# Nanobody mutations against a Bosea DUF1902 protein

Target, a DUF1902 domain-containing protein from Bosea sp.: MDSKLALRVFVSHDAANSVWFVVESDIPGLNVEAPSLDALVEAVTDLAPDLIGDNMRDRDRASSEIAISIRHQLTVKPLQAA

Starting nanobody (VHH), numbered sequentially along the chain: EVQLQESGGGLVQAGGSLRLSCAASGSVSSSDRMGWYRQAPGKQREVVAVILKGGVTYYVDSVKGRFTISRDNAKNTVYLQMNSLKPEDTAVYYCNVGKSLFSDPAEWGKGTLVTVSS

Predicted starting complex, target first:
């Protein structure tokens, strides 16, 4: 198994507009929004091959699989609210 | 197998508009992703716009607000409305239908040339 790191895709929720979006990613140009986290994950998965390019996929290993790590940061209140 | 036919390219002045169409036939599902790609002379092919199942769309930053992708699922046809065209939009535009952009060249159309004059 190849031990290289997964490509990271950071996502967030805009509650005011009820949309999920990519904040930052290791995949250049991956700027996409979706109405749910599930839809955003599907969009990232579908778009990634288009944006990664042939040299990453073809060179890395016989399986040509590329791991993607989707990360969502949450903000919570401290134990002692003001 | 999938057969693709692009149309709607041509010569247009900067600031003008064109509408590209791509009719897909053969083994095509109405839920397949559809996309437009372009290749300018001396440059690599780049994604322009993609429409995914569920209607989620993606645009490369250089065309956001100017280009609109849409599809007619009954006809398996994808469209690219190109407004406010710039000379840097000059390229051969290709459509693609399916699961992967790098899988089978037979899933690519022959392309339609768009030339934007200053």
């Amino acid at each position: 198994m190849d031990s290289k790191l997964a490509l990271r895709v950071f996502v967030s929720h805009d509650a005011a507009n009820s949309v999920w979006f990519v904040v930052e990613s290791d995949i250049p140009g991956l700027n996409v929004e979706a109405p749910s986290l599930d839809a955003l994950v599907e969009a990232v998965t579908d778009l990634a091959p288009d944006l990664i390019g042939d040299n990453m996929r073809d060179r890395d290993r016989a399986s040509s699989e590329i791991a993607i790590s989707i990360r969502h940061q949450l903000t919570v209140k401290p134990l002692q609210a003001a | 197998e999938v057969q693709l036919q692009e149309s709607g390219g041509g010569l247009v002045q900067a600031g003008g508009s064109l509408r590209l169409s791509c009719a897909a036939s053969g083994s095509v599902s109405s839920s397949d992703r559809m996309g437009w790609y372009r290749q300018a002379p001396g440059k690599q092919r780049e994604v322009v716009a993609v429409i995914l199942k569920g209607g989620v769309t993606y645009y490369v930053d250089s065309v956001k607000g100017r280009f609109t992708i849409s599809r007619d699922n009954a006809k398996n046809t994808v469209y690219l409305q190109m407004n406010s065209l710039k000379p840097e939009d000059t390229a051969v535009y290709y459509c693609n239908v399916g699961k992967s952009l790098f899988s089978d060249p037979a899933e690519w159309g022959k392309g339609t040339l768009v030339t934007v004059s200053s």

All structures and outcomes here are computed, with each predicted complex judged at its interface, and none is measured.

## Design 1: L52F/Y58G

L52F/Y58G scores below the starting nanobody, which remains the incumbent. The pair enlarges one CDR2 side chain and removes another, aromatic one. Neither sequence has a reliably modelled position on the target, so contacts cannot explain the difference.

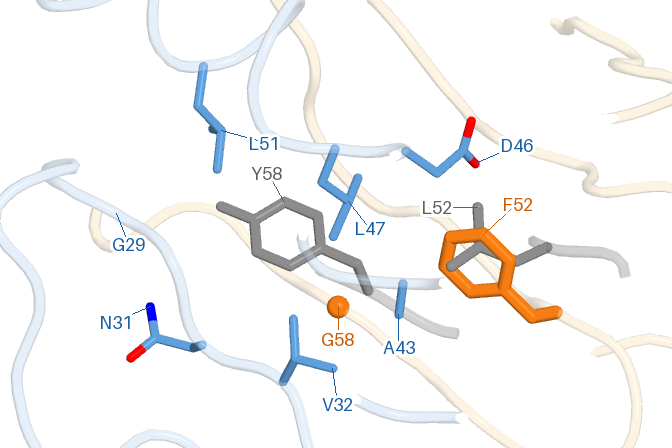
L52F/Y58G near target N31, V32, A43, L47 and L51, with old side chains in gray, new ones in orange and target residues in blue. Dashes in these pictures mark polar contacts in a single prediction; some don't hold up in repeat predictions, and the text doesn't count them.

## Design 2: T57S/S100L/L101N/F102I

T57S/S100L/L101N/F102I is a predicted loss. It trims a methyl group in CDR2 and rearranges the hydrophobic side chains of CDR3, leaving a polar amide at 101. Docking stays uncertain, and none of the four mutations can be singled out.

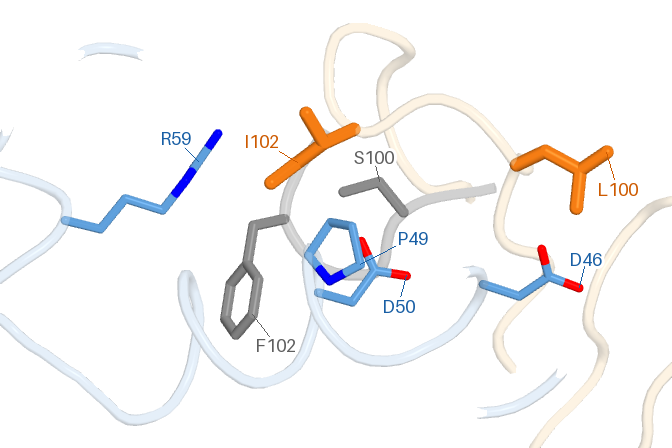
S100L/F102I near target D46, P49, D50 and R59, with the old binder laid onto the new pose.

## Design 3: V50H/Y58V

With V50H/Y58V, predicted affinity is lower. In CDR2, a polar ring replaces a compact valine at 50, while position 58 gives up its aromatic ring. There are no dependable contacts to show which change matters.

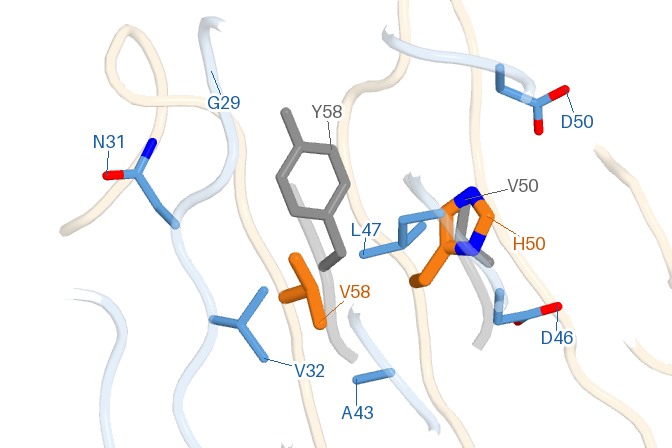
V50H/Y58V beside target G29, N31, V32, D46, L47 and D50.

## Design 4: T57L

T57L scores about level with the incumbent and is not kept. Exchanging this CDR2 hydroxyl-bearing side chain for a larger, nonpolar one seems tolerated, but leaves the binding mode unresolved.

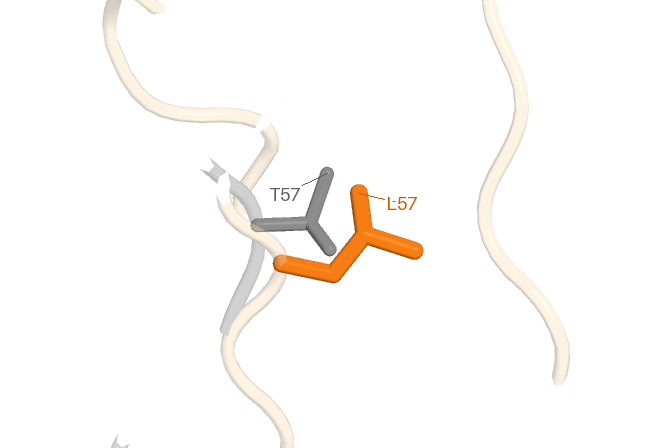
T57L, with no target residue close enough to be drawn.

## Design 5: L52M/K53E/S100D/F102Y

L52M/K53E/S100D/F102Y is predicted to bind more weakly. Across CDR2 and CDR3, it removes a positive charge and adds two negative ones. That could be unfavorable against an acidic target, although without a trustworthy complex this is only a guess.

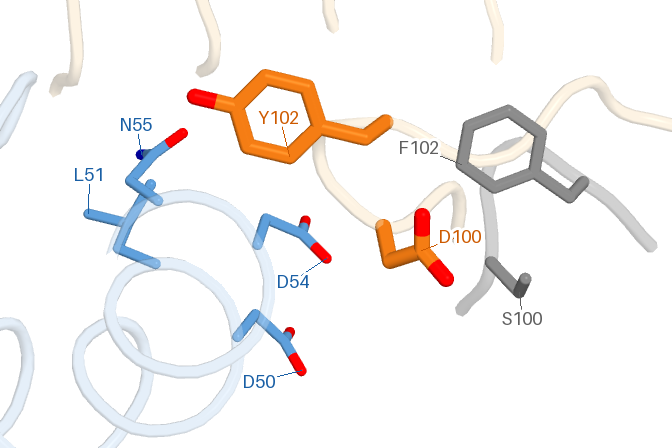
S100D/F102Y near target D50, L51, D54 and N55, with the old binder laid onto the new pose.

## Design 6: V50I

V50I is predicted to diminish binding. Isoleucine keeps valine's branched, hydrophobic character and adds just one carbon. This CDR2 position may be sensitive to size, but the model is too uncertain to reveal a clash.

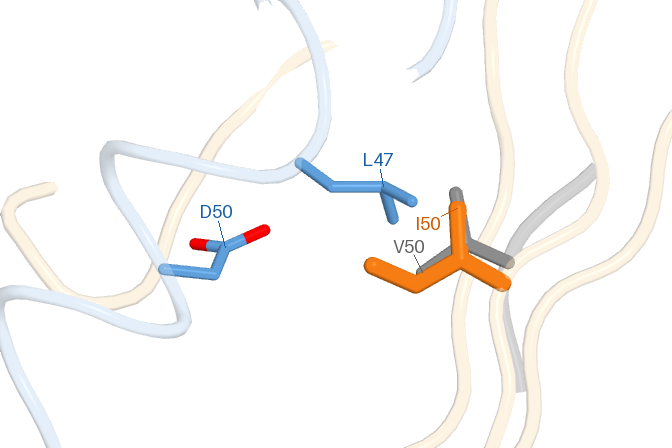
V50I next to target L47 and D50.

## Design 7: F102I

F102I leaves predicted affinity essentially unchanged and is not adopted. An aliphatic side chain serves about as well as the ring at this CDR3 position, though the nanobody's placement is in doubt with either.

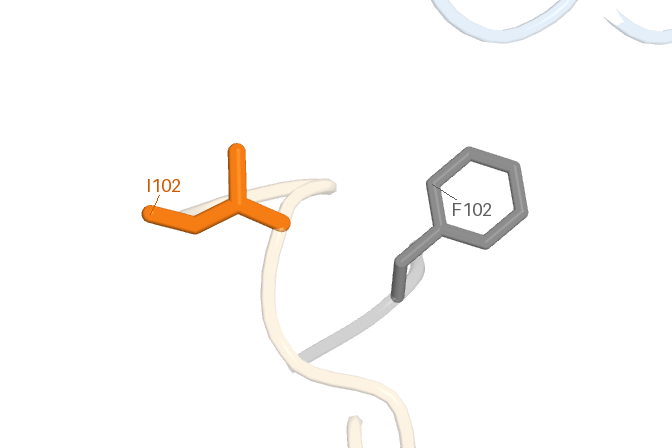
F102I with the old binder laid onto the new pose and no target residue near enough to draw.

## Design 8: V50L

V50L scores below the incumbent. Again no reliable contacts explain the result. Leucine and isoleucine branch differently and each gives a predicted loss alone, which suggests that extra bulk at binder position 50 is the shared problem.

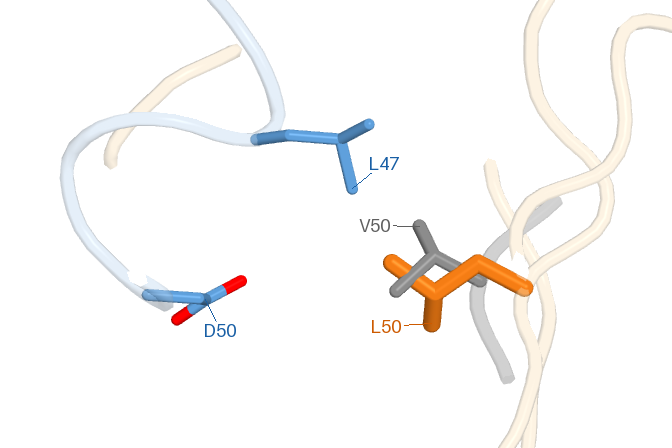
V50L alongside target L47 and D50.

## Design 9: L52I/F102E

For L52I/F102E, the result is a predicted loss. One mutation moves a branch point in CDR2, and the other replaces a hydrophobic CDR3 ring with a carboxylate. The complex remains poorly defined, so their effects cannot be separated.

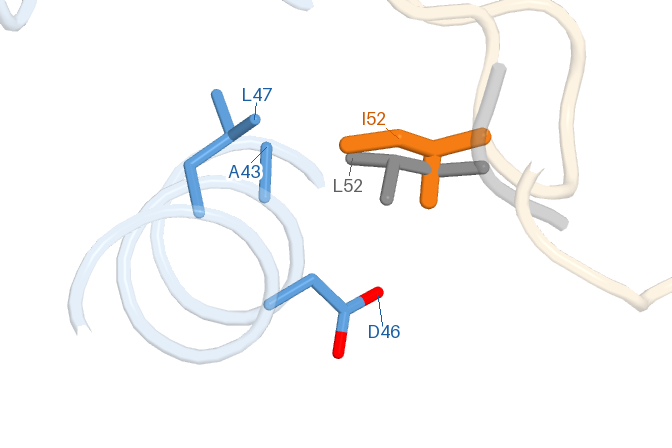
L52I near target A43, D46 and L47.

## Design 10: L52V/T57F

L52V/T57F is predicted to bind more weakly, so the starting sequence is still the incumbent. CDR2 shrinks at 52 and gains a ring at 57. The model gives no firm interface from which to draw a reason.

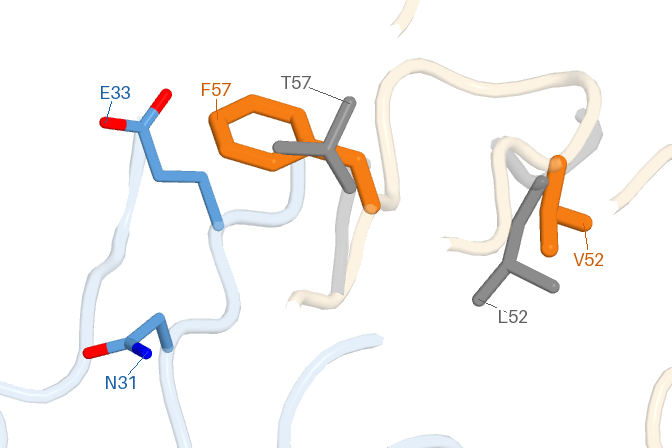
L52V/T57F near target N31 and E33, with the old binder laid onto the new pose.

## Design 11: L101Y

L101Y is a predicted gain and becomes the incumbent. With leucine at this CDR3 position, the nanobody has no well-defined placement. With tyrosine it does: Y101 rests against target P49, D50 and G53, and its backbone donates a hydrogen bond to D50. The broad ring plausibly covers this patch better than leucine can, and as the only mutation it earns the credit.

The rest of the interface is now readable. Binder R33 forms salt bridges with D46 and D50 on the target's helix. Binder Y58 lies against target L47 and L51 and hydrogen bonds to the backbone of target G29.

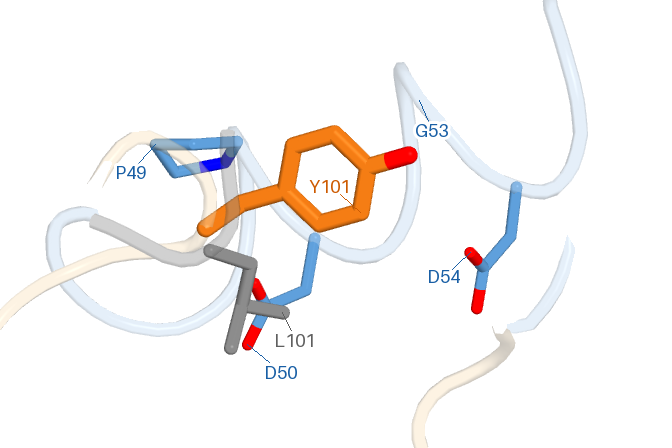
L101Y against target P49, D50, G53 and D54.

## Design 12: R33T/K53A/Y58F/Y101M

Predicted affinity is lower for R33T/K53A/Y58F/Y101M, and the defined pose is lost. In CDR1, threonine cannot make R33's salt bridges. Phenylalanine lacks the hydroxyl with which Y58 can bond to target G29, and methionine replaces the ring that covers target P49, D50 and G53. Binder K53 only grazes target E42, so it has less to lose. Undoing the helpful tyrosine at 101 is a plausible cause, but it is not isolated here.

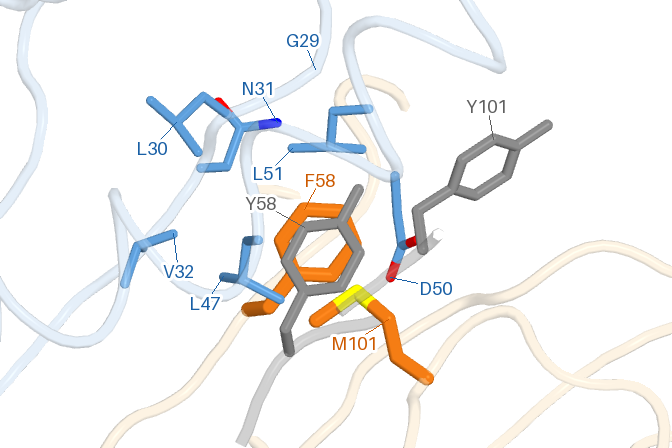
Y58F/Y101M near target G29, N31, V32, L47, D50 and L51.

## Design 13: V50Y/L52R/K53Y/V56M

V50Y/L52R/K53Y/V56M scores far below the incumbent and no longer docks convincingly. In the incumbent's CDR2, V50 contacts target L47, L52 contacts target A43 and D46, K53 skims target E42, and V56 sits on target A34. Three compact hydrophobic side chains become larger, one of them charged, and the lysine becomes aromatic. Crowding is a reasonable inference, consistent with the predicted losses for smaller enlargements at position 50.

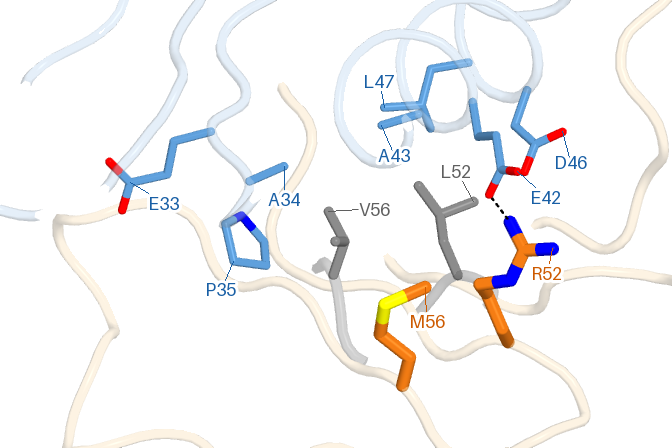
L52R/V56M among target E33, A34, P35, E42, A43, D46 and L47.

## Design 14: R33T/K53A/Y58R/Y101M

R33T/K53A/Y58R/Y101M brings a large predicted loss, with the placement again uncertain. Like design 12, it gives up binder R33's salt bridges and the Y101 ring. The only difference is arginine instead of phenylalanine at 58, and the drop is steeper. Because the incumbent's Y58 lies on target L47 and L51, the comparison suggests that this spot suits a hydrophobic ring better than a charge.

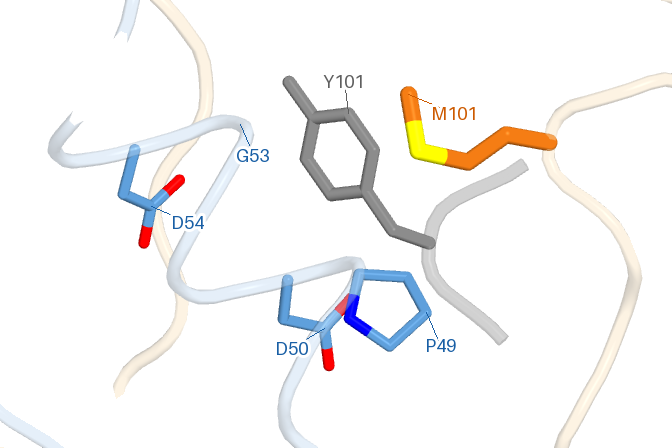
Y101M near target P49, D50, G53 and D54, with the variant laid onto the earlier design's pose.

## Design 15: T57L/Y58F

T57L/Y58F is predicted to bind more tightly and replaces the incumbent. Binder L57 only brushes target V32, as threonine did. F58 gives up the hydrogen bond to target G29, keeps the contacts with target L47 and L51, and adds one with target N31. Elsewhere, framework Q44 meets target R57, while binder Y101 loses touch with target P49 and G53.

The ring at 58 thus appears to matter more than its hydroxyl. T57L alone made little difference in design 4, but that was before Y101, so the gain cannot be assigned to Y58F alone.

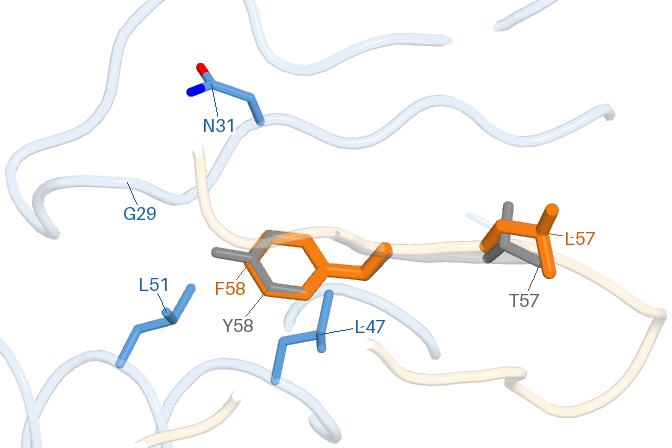
T57L/Y58F near target G29, N31, L47 and L51.

## Design 16: V56A/S100A

V56A/S100A is predicted to boost binding, and both mutations carry forward. Binder A56 still sits on target A34. S100 made glancing contact with target D46 and P49, whereas A100 has no lasting partner.

The pose shifts. Binder L57 and Y59 now form backbone-to-backbone hydrogen bonds with target E33 and N31, respectively, and L57 also packs against E33. In exchange, binder R33 stops packing on target D46, though its salt bridges remain, and binder Y37 loses its hydrogen bond and packing with target D50. The smaller side chain at 56 may let CDR2 approach closely enough to pair with the target's strand, but S100A could also contribute.

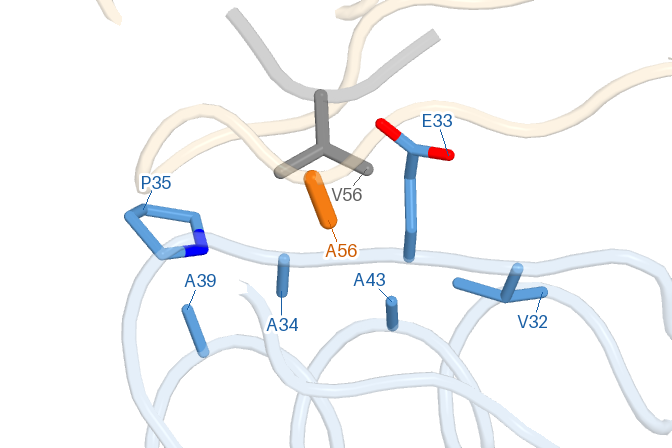
V56A near target V32, E33, A34, P35, A39 and A43.

## Design 17: R33T/A100S/F102L/P105D

R33T/A100S/F102L/P105D scores above the incumbent and takes its place. Binder R33 had salt bridges to target D46 and D50 and a hydrogen bond to the D46 backbone, while T33 makes no persistent contact. In CDR3, F102 touched target L47, D50 and L51, and L102 keeps only D50. Positions 100 and 105 have no stable target contact before or after. Binder Y101 gains contact with target L47, and binder L52 loses contact with target D46.

These mostly lost contacts do not readily explain the gain. Smaller side chains at 33 and 102 may give Y101 room to settle against the helix, though no mutation is isolated. The salt bridges are evidently dispensable in this background, even though R33T was part of two earlier predicted losses.

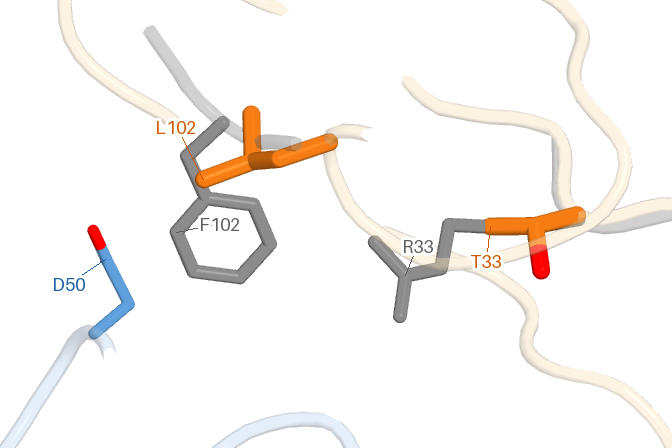
R33T/F102L near target D50, with the old binder laid onto the new pose.

## The resulting nanobody

Design 17 is the best overall, scoring far above the start with a confidently modelled interface. It carries R33T/V56A/T57L/Y58F/L101Y/F102L/P105D, with position 100 back at serine.

Final sequence: EVQLQESGGGLVQAGGSLRLSCAASGSVSSSDTMGWYRQAPGKQREVVAVILKGGALFYVDSVKGRFTISRDNAKNTVYLQMNSLKPEDTAVYYCNVGKSYLSDDAEWGKGTLVTVSS

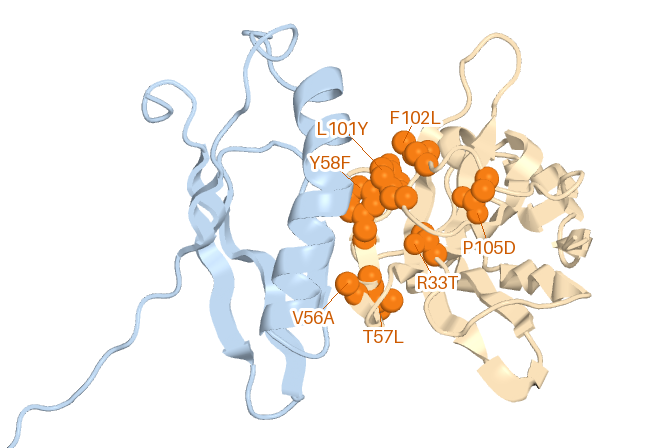
The whole final complex, with the target pale blue, the binder pale orange and side chains that differ from the start as orange spheres.

## What this target wants from a binder

The predictions favor a binder that engages both the target's N31–A34 strand and the neighboring helix. Along the strand, binder L57 and Y59 pair through their backbones with target E33 and N31, and a small residue, A56, fits over target A34. Framework D61 hydrogen bonds to target N31, and framework K64 packs against it.

Between strand and helix, the models favor a hydrophobic ring at binder position 58, where phenylalanine contacts target V32, L47 and L51. On the helix, binder L52 covers target A43 and L47, and binder K53 lies against target E42. Tyrosine at binder position 101 has the clearest support: it packs on target D46, L47 and D50 and hydrogen bonds to D50, which binder L102 also touches. Acidic as this helix is, the best design needs no salt bridge to it.

The predictions disfavor enlarging binder V50, placing arginine at 58 and loading CDR2 with several bulkier side chains. Every replacement of binder L52 or Y101 also comes with a predicted loss, always alongside other mutations, so keeping both is the cautious choice.